The site on this ribonuclease P protein component, from Candidatus Pelagibacterales, mixes flexible, positively charged lysine and arginine side chains with exposed aromatic and aliphatic groups. An antibody Fv must cover the hydrophobic patches, spread over strands, loops and helices, without burying charges unpartnered. All structures and binding effects described here come from computation rather than experiment.

Target sequence: MKIETLKSSKDFKRLKSGKFHRSHSFLLQGMENFNSKKPRVGYTVTKQNGNAVIRNRIKRRLKSAAQDVFNNIEDKKWDYVMIGKKNALIISFDKLKSEIEFAINKIHKS

Starting Fv: VH: DVQLQESGPSLVKPSQTLSLTCSVTGDSDDDDAWSWIRKFPGNRLEYMGYVLGDGRTNYNPSLKSRISITRDTSKNQYYLDLNSVTTEDTATYYCANFDYGYWGQGTLVTVSA VL: DIVLTQSPATLSVTPGNSVSLSCRASQSVTFALHWYQQKSHESPRLLIKYASVRASGIPSRFSGSGSGTDFTLSINSVETEDFGMYFCQQEYNDPYTFGGGTKLEIK

Computed backbone of the complex, before any changes:
Amino acid sequence: MKIETLKSSKDFKRLKSGKFHRSHSFLLQGMENFNSKKPRVGYTVTKQNGNAVIRNRIKRRLKSAAQDVFNNIEDKKWDYVMIGKKNALIISFDKLKSEIEFAINKIHKS
Amino acid sequence: DVQLQESGPSLVKPSQTLSLTCSVTGDSDDDDAWSWIRKFPGNRLEYMGYVLGDGRTNYNPSLKSRISITRDTSKNQYYLDLNSVTTEDTATYYCANFDYGYWGQGTLVTVSA
Amino acid sequence: DIVLTQSPATLSVTPGNSVSLSCRASQSVTFALHWYQQKSHESPRLLIKYASVRASGIPSRFSGSGSGTDFTLSINSVETEDFGMYFCQQEYNDPYTFGGGTKLEIK
């Protein structure tokens, strides 16, 4: 299943008022969106984490690690934003997936 | 390199608010979070909370009713306010960056009548 | 909250001998477990991050191992500058928590 992507700056700003969880590799934000049939996920990296090449590598790694995790919740009516940090390039792929799974569960239960 | 320095009173009376400042100097990746940690007599460390660059906070649930962590980006400072203190709040207070790679030197705060 | 239990509370050792310090988590923290040293009158110093990666400038006599719930800090051939407090810390989930510490002291 393909997870829909959040891309608008309006949606990114709206998610700042939602739930959040900070790990070493990213900040996860999320909120319910009952108008959606499936989860939508946006990815961003601030300029402080590197140039455009580095930031795109962080985003791609986060998307890859998150794909399996979000596929397991494909019937959730939530929007999410993942804000990547430099550590997302350094941490092992398995550790990154574990952090994402925990962060999602944390914000769902909060 | 980054340097952090705690400042504030060394003595606070019970029921008052403990207020501390963390000043950050040097080259920092300050899109991160900044934390307060305290060390009680007997060497027990307690995470108190952090503030994000945009002002959002996360607090230890044990302190949530009494704690406020804020920041002033123009001064490169962030602050701890702990309300309604008791003698059990006597500790050395540290500020640190989120991943605890940089810590301040710590400031001892004693709560007594 | 994730509770980290360190043992022993105090460890007496003659310089030159090797020691192992234990940290046990109340639930899995995967590899998100760090070790700090705090000498008298100093701020904590990061030794090991992610269970097993030495921080910059840390001597090779320090090593870490473990994952999930059980972690070990090993110091081969303890030197006199190694005496002090050792803390583990998890940053897997909020609130981040610390262990109670192990005091390493001269025998």
């Amino acid at each position: 299943m393909k997870i829909e992507t959040l891309k608008s700056s309006k949606d990114f700003k709206r998610l700042k008022s939602g739930k959040f969880h900070r790990s070493h590799s990213f900040l996860l934000q999320g909120m319910e969106n009952f108008n959606s049939k499936k989860p939508r996920v946006g990815y961003t990296v601030t300029k402080q984490n590197g140039n455009a090449v580095i930031r795109n590598r962080i985003k791609r790694r986060l998307k890859s690690a998150a794909q399996d995790v979000f596929n397991n919740i494909e019937d959730k009516k939530w929007d999410y934003v993942m804000i990547g940090k430099k550590n997302a390039l350094i941490i092992s792929f398995d550790k990154l997936k574990s952090e994402i799974e925990f962060a999602i569960n944390k914000i769902h239960k909060s | 390199d980054v340097q952090l320095q705690e400042s504030g009173p060394s003595l606070v009376k019970p029921s008052q608010t403990l207020s501390l400042t963390c000043s950050v100097t040097g080259d920092s990746d300050d899109d991160d979070a900044w934390s307060w940690i305290r060390k009680f007599p007997g060497n027990r460390l307690e995470y108190m909370g952090y503030v994000l660059g945009d002002g959002r906070t996360n607090y230890n649930p044990s302190l949530k009713s009494r704690i406020s962590i804020t920041r002033d980006t123009s001064k490169n400072q962030y602050y701890l306010d702990l309300n309604s203190v008791t003698t059990e709040d006597t500790a050395t207070y540290y500020c640190a960056n989120f991943d605890y790679g940089y810590w301040g030197q710590g400031t001892l705060v004693t709560v007594s009548a | 909250d994730i509770v980290l239990t360190q043992s022993p509370a105090t460890l007496s050792v003659t310089p030159g001998n090797s020691v192992s310090l234990s940290c046990r988590a109340s639930q899995s923290v995967t590899f998100a477990l760090h070790w700090y040293q705090q000498k008298s009158h100093e701020s904590p110093r990061l030794l090991i991050k992610y269970a097993s990666v030495r921080a910059s400038g840390i001597p090779s006599r320090f090593s870490g191992s473990g994952s999930g719930t059980d972690f070990t800090l090993s110091i081969n051939s303890v030197e006199t500058e190694d005496f002090g407090m050792y803390f583990c810390q998890q940053e897997y989930n909020d609130p981040y928590t610390f262990g109670g510490g192990t005091k390493l002291e001269i025998k």

Numbering is sequential along each chain. Antibody residues are marked heavy or light, and unmarked residues belong to the target. Each design is made from and compared with the incumbent, the best design so far, and its changes are kept only if it improves on it.

## Design 1

Heavy D31Y/Y50V leaves predicted binding about the same. Heavy Y31 lies against K16, L27, T46 and I83, whereas the aspartate only grazed the target. Heavy V50 meets R22 instead of F20, and heavy D32 loses its salt bridge to K85, so gains and losses may cancel.

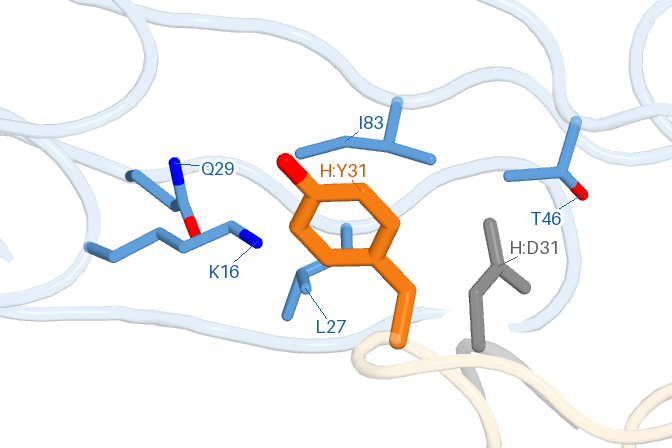
Heavy D31Y near K16, L27, T46 and I83, with the old binder laid onto the new pose, the old side chain gray, the new orange and target residues blue. Each close-up shows one of several predicted models, with close polar atoms joined by dashes; the discussion ignores those that don't recur across predictions.

## Design 2

Heavy F98L is a poorer predicted binder. The CDR-H3 phenylalanine rests on R22 and S23, and the variant has no reliable pose. Leucine may be unable to reproduce the ring's flat contact.

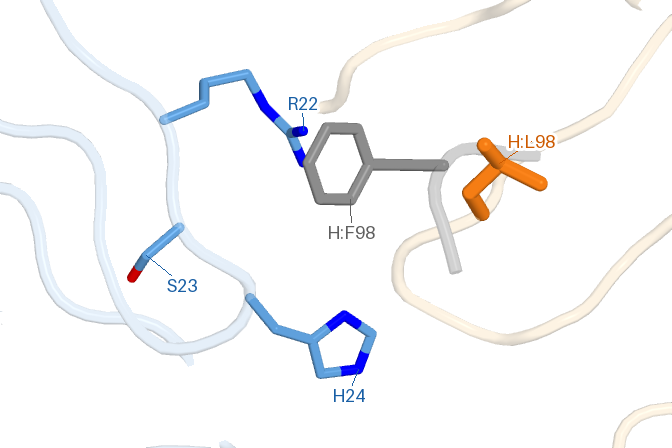
Heavy F98L beside R22, S23 and H24.

## Design 3

With heavy D31E/light Y92W, the Fv is a comparable predicted binder. Heavy E31 reaches T46 and I83 and makes a backbone hydrogen bond to K85, while light W92 keeps the contact with F102. The added contacts bring no evident benefit.

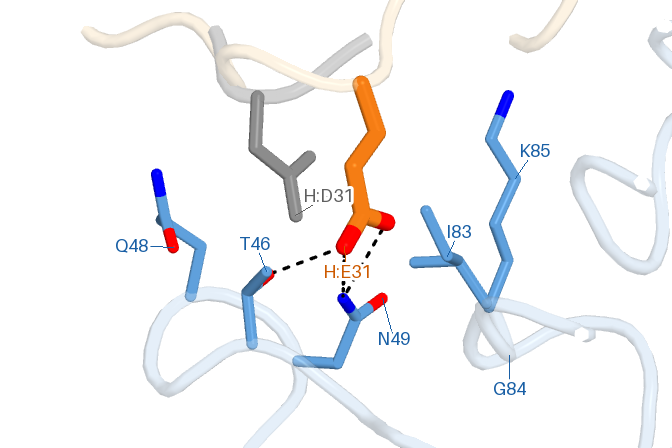
Heavy D31E near T46, I83 and K85.

## Design 4

Heavy A33W/Y50W/light Y96H gives a poorer predicted binder. Heavy A33 and light Y96 only brush R22 in the incumbent, and heavy Y50 lies on F20. Two tryptophans could crowd this region, but the variant cannot be placed well enough to tell.

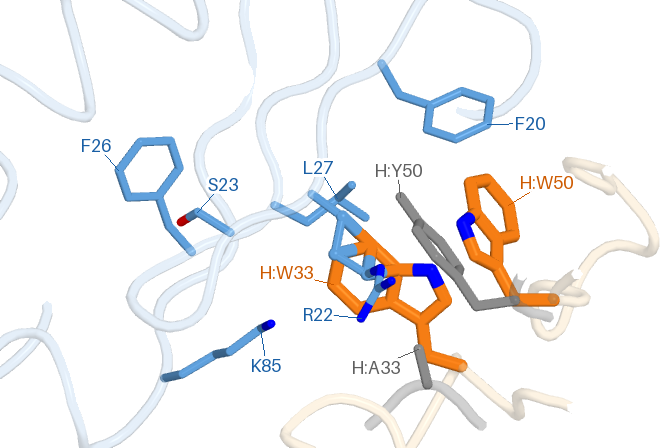
Heavy A33W/Y50W around F20, R22 and L27.

## Design 5

Heavy R56L/light Y50W/D94Q is a far poorer predicted binder, with no dependable pose. Heavy R56 lies on F20 and hydrogen-bonds to Q29 and the K16 backbone, bonds that a leucine side chain cannot make. Light Y50 covers H24 and I91, while light D94 hardly reaches K106. The blame cannot be apportioned.

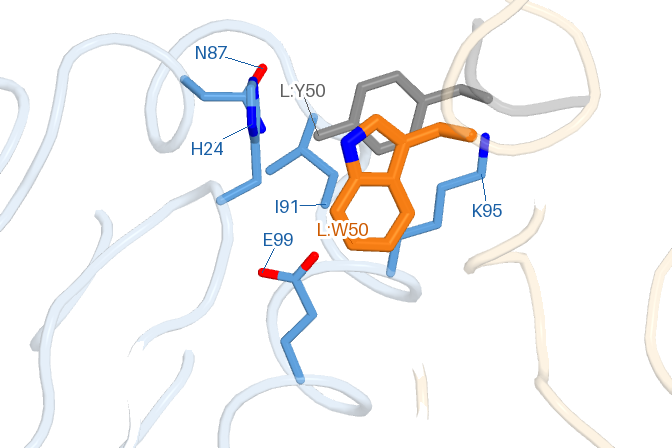
Light Y50W near H24, I91 and E99, with the variant laid onto the earlier pose.

## Design 6

Heavy Y100D yields a better predicted binder and becomes the incumbent. Neither residue at this CDR-H3 position touches the target steadily, so direct contacts do not explain the gain. Extra negative charge may suit the basic surface from a distance.

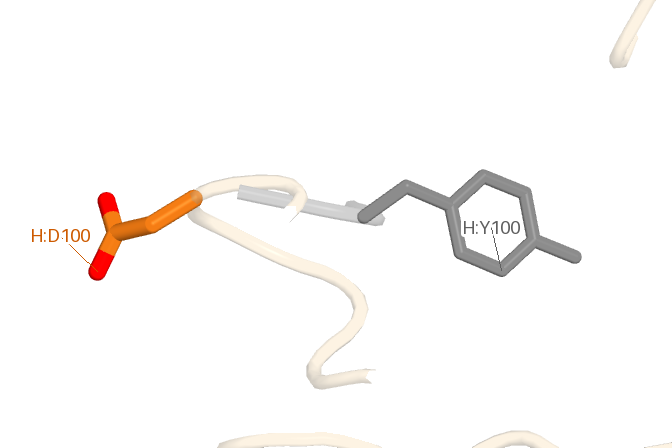
Heavy Y100D, with the old binder laid onto the new pose and no target residue close enough to draw.

## Design 7

Heavy T57L/light Y50S makes a much poorer predicted binder, and its placement is uncertain. Heavy T57 merely skims F20, but light Y50 lies against H24, I91 and E99, hydrogen-bonding to E99 and, through backbone, to K95. Losing that ring is the likelier cause, although it is not isolated.

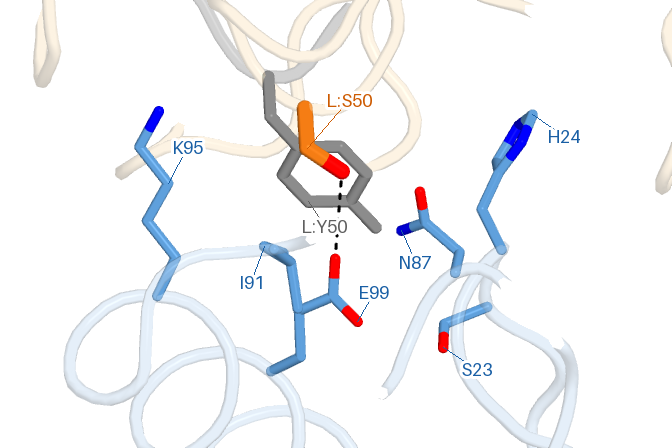
Light Y50S among H24, I91, K95 and E99.

## Design 8

After heavy D29Y/light F31R/Y92F, the Fv is a far poorer predicted binder. The original residues contact Q48, K95 and F102 respectively, and no trustworthy pose emerges for their replacements. An arginine beside K95 could be repelled, and the loss of an acid might add to the cost.

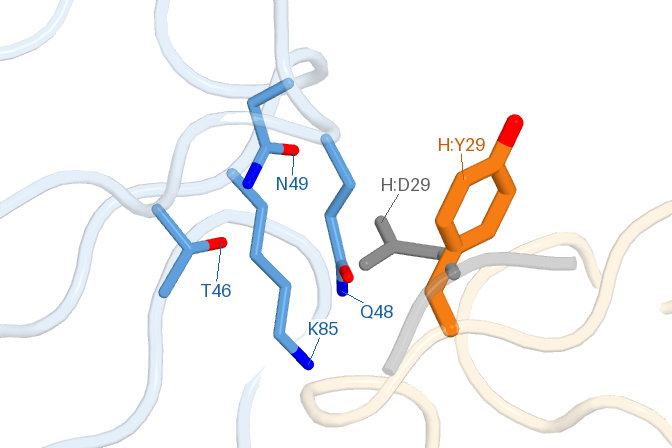
Heavy D29Y near T46, Q48 and K85.

## Design 9

Heavy Y50R/L52G produces a much poorer predicted binder that lacks a settled pose. Both original CDR-H2 residues cover F20 and R22, and heavy L52 also reaches L27. Glycine removes hydrophobic surface while arginine adds a like charge near R22, and either could be harmful.

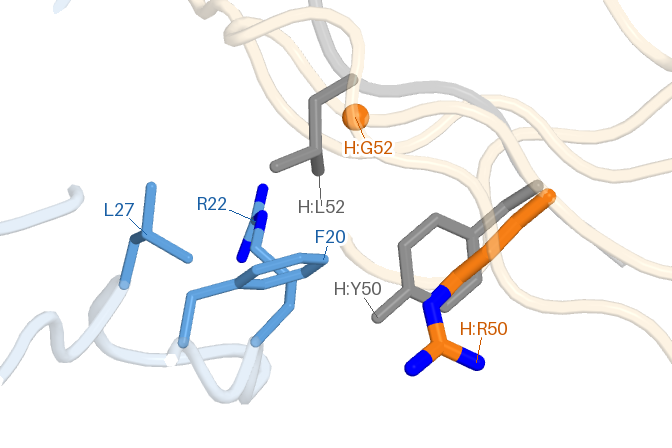
Heavy Y50R/L52G by F20, R22 and L27, with the variant laid onto the earlier pose.

## Design 10

Heavy R56V/F98Y is a far poorer predicted binder. Valine cannot supply the hydrogen bonds of heavy R56, and tyrosine adds a hydroxyl where heavy F98 fits against R22, S23 and H24. With two changes and no credible pose, their contributions remain unresolved.

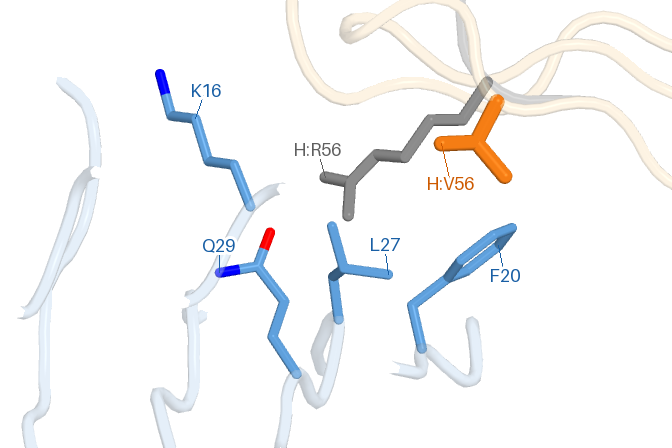
Heavy R56V near K16, F20 and Q29, with the variant laid onto the earlier pose.

## Design 11

The single change heavy D99N gives a poorer predicted binder. Aspartate forms salt bridges with R22 and K85, whereas the similarly sized, neutral asparagine scarcely meets K85. Giving up charge pairing without a substitute probably outweighs the contacts gained elsewhere.

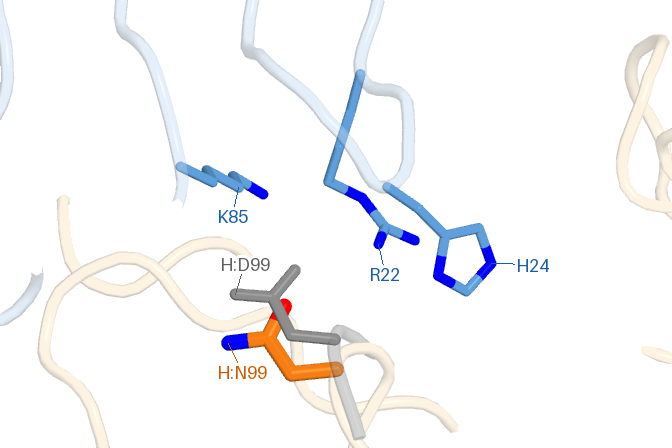
Heavy D99N beside R22, H24 and K85.

## Design 12

Light F31M/S52L/D94N results in a far poorer predicted binder, which cannot be positioned reliably. In the incumbent, light F31 rests on K95, light S52 hydrogen-bonds to it, and light D94 forms a salt bridge with K106. Disturbing the partners of both lysines plausibly explains the decline.

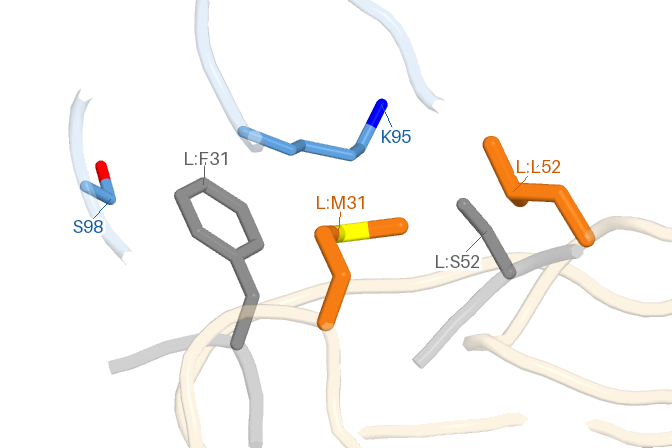
Light F31M/S52L near K95 and S98.

## Design 13

Light A32V/K49Y is a far better predicted binder, and both changes join heavy Y100D in the incumbent. Light V32 reaches F102, where alanine had no steady contact. In the framework, light Y49 retains the lysine's hydrogen bond to N87 and adds packing against H24 and N87. Light F31 moves from K95 to S98 and F102.

Better coverage of the target's rings, with less positive charge on the antibody, seems to outweigh losing the hydrogen bond from light E91 to H24 and the salt bridge from light D94 to K106. Neither change can be credited alone.

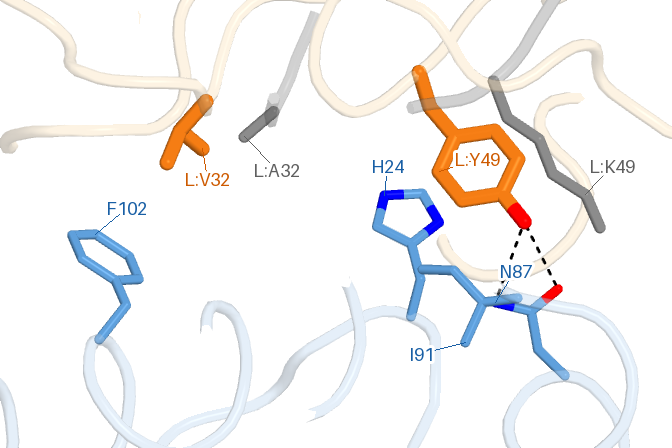
Light A32V/K49Y with H24, N87, I91 and F102.

## Design 14

Heavy D31N/L52M/D99H makes a better predicted binder, and all three changes are carried forward. Heavy N31 keeps a backbone hydrogen bond to R22 while exchanging T46 for L27 and I83. Heavy M52 stays on F20 and R22 but leaves L27. Heavy H99 gives up the aspartate's salt bridges to lie along R22, S23 and H24, hydrogen-bonding to the S23 backbone.

Heavy D100 now pairs with K85, as heavy D29 and heavy D32 release it. This substitute acid and the histidine's new contacts may explain why heavy D99 is dispensable here but not in design 11.

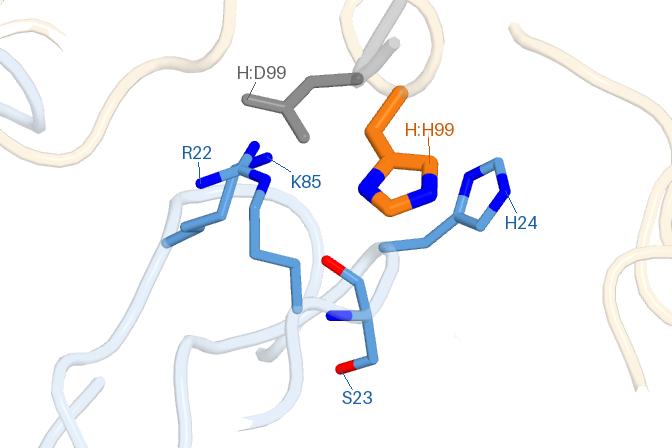
Heavy D99H alongside R22, S23, H24 and K85.

## Design 15

With heavy R56H/light F31S, the Fv is a much poorer predicted binder. Histidine still touches F20 but loses the hydrogen bonds to K16 and Q29, and serine gives up S98 and F102. Packing around R22 also thins, so the damage may involve both chains.

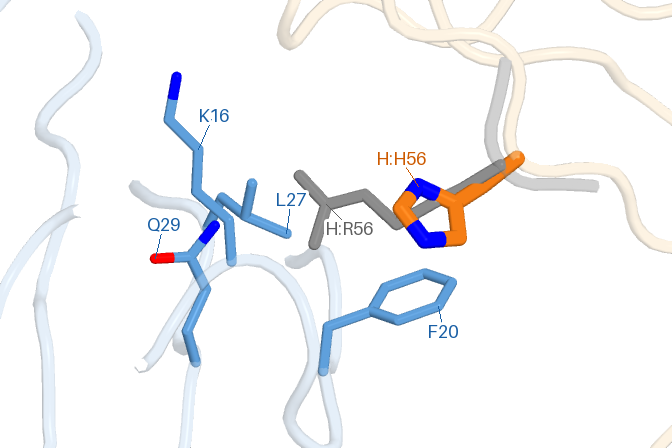
Heavy R56H near K16, F20 and Q29.

## Design 16

Heavy N31V/R56I/light Y92D yields a far poorer predicted binder. The pose shifts, yet heavy V31 retains L27 and I83, heavy I56 retains F20, and light D92 retains F102 and K106. The hydrogen bonds from the two heavy positions to R22, K16 and Q29 disappear, as does the salt bridge from heavy D100 to K85. Packing alone appears insufficient.

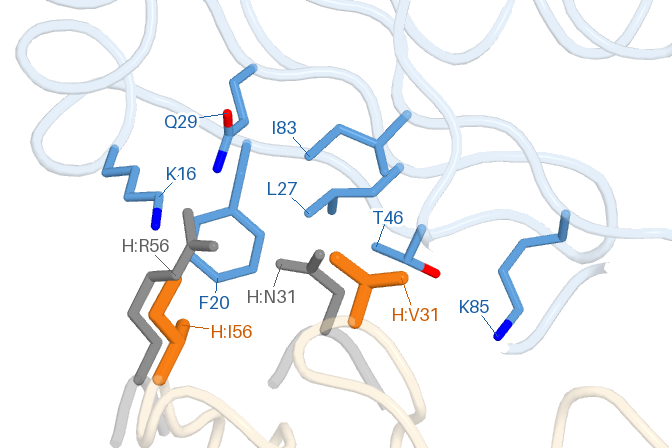
Heavy N31V/R56I among K16, F20, L27, Q29 and I83.

## Design 17

Heavy Y50L/light V53F is a much poorer predicted binder. Heavy L50 loses the tyrosine's contact with R22, while light F53 adds I91 and S92 to the valine's contact with K95. Light F31 leaves F102 and light Y50 loses its backbone hydrogen bond to K95. Either the missing ring or the added bulk could be responsible.

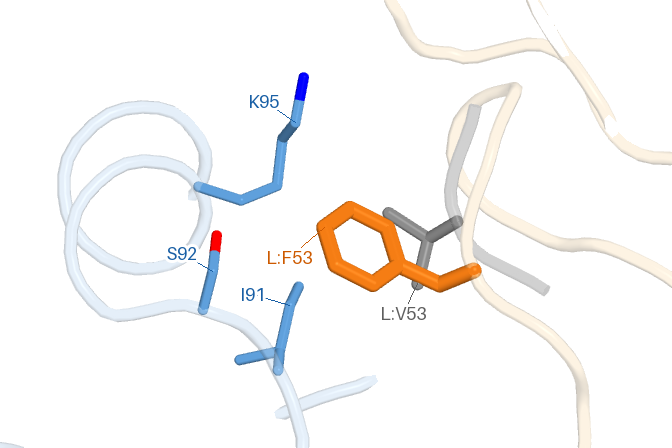
Light V53F beside I91, S92 and K95.

## What the predictions favor

The best design overall is design 14, a far better predicted binder than the starting Fv, with a confidently modelled interface. It carries heavy D31N/L52M/D99H/Y100D and light A32V/K49Y.

Final Fv: VH: DVQLQESGPSLVKPSQTLSLTCSVTGDSDDNDAWSWIRKFPGNRLEYMGYVMGDGRTNYNPSLKSRISITRDTSKNQYYLDLNSVTTEDTATYYCANFHDGYWGQGTLVTVSA VL: DIVLTQSPATLSVTPGNSVSLSCRASQSVTFVLHWYQQKSHESPRLLIYYASVRASGIPSRFSGSGSGTDFTLSINSVETEDFGMYFCQQEYNDPYTFGGGTKLEIK

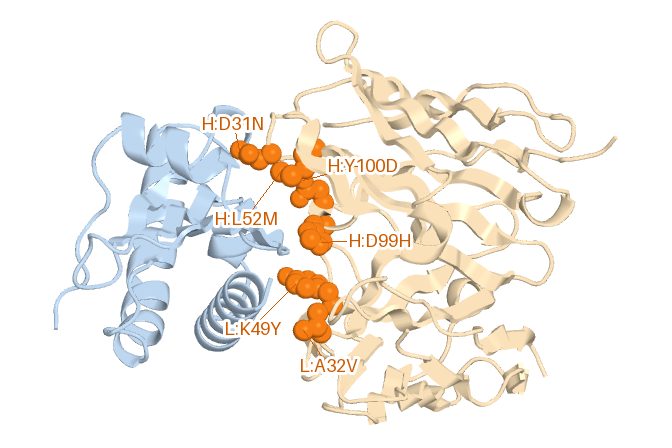
The whole final complex, with the target pale blue, the binder pale orange and side chains that differ from the start as orange spheres.

On the heavy chain, the predictions favor residues that combine packing with hydrogen bonds: arginine at heavy 56 spanning K16, F20 and Q29, histidine at heavy 99 along R22 to H24, and asparagine at heavy 31 by R22, L27 and I83. They also favor tyrosine at heavy 50 against R22, a sizeable hydrophobic residue at heavy 52 against F20, and a CDR-H3 acid for K85, here heavy D100. Phenylalanine is preferred to leucine at heavy 98, although it is not among the final contacts.

On the light chain, they favor tyrosines at light 49 and light 50, covering H24 and hydrogen-bonding to N87 and E99 respectively, and a hydrophobic cluster of light F31, light V32 and light Y92 around F102.

Most of these preferences are inferred from grouped changes. With that reservation, the predictions argue against replacing heavy R56, shrinking the contacting aromatics, placing positive charge beside R22 or K95, and removing an acid's salt bridges without compensation.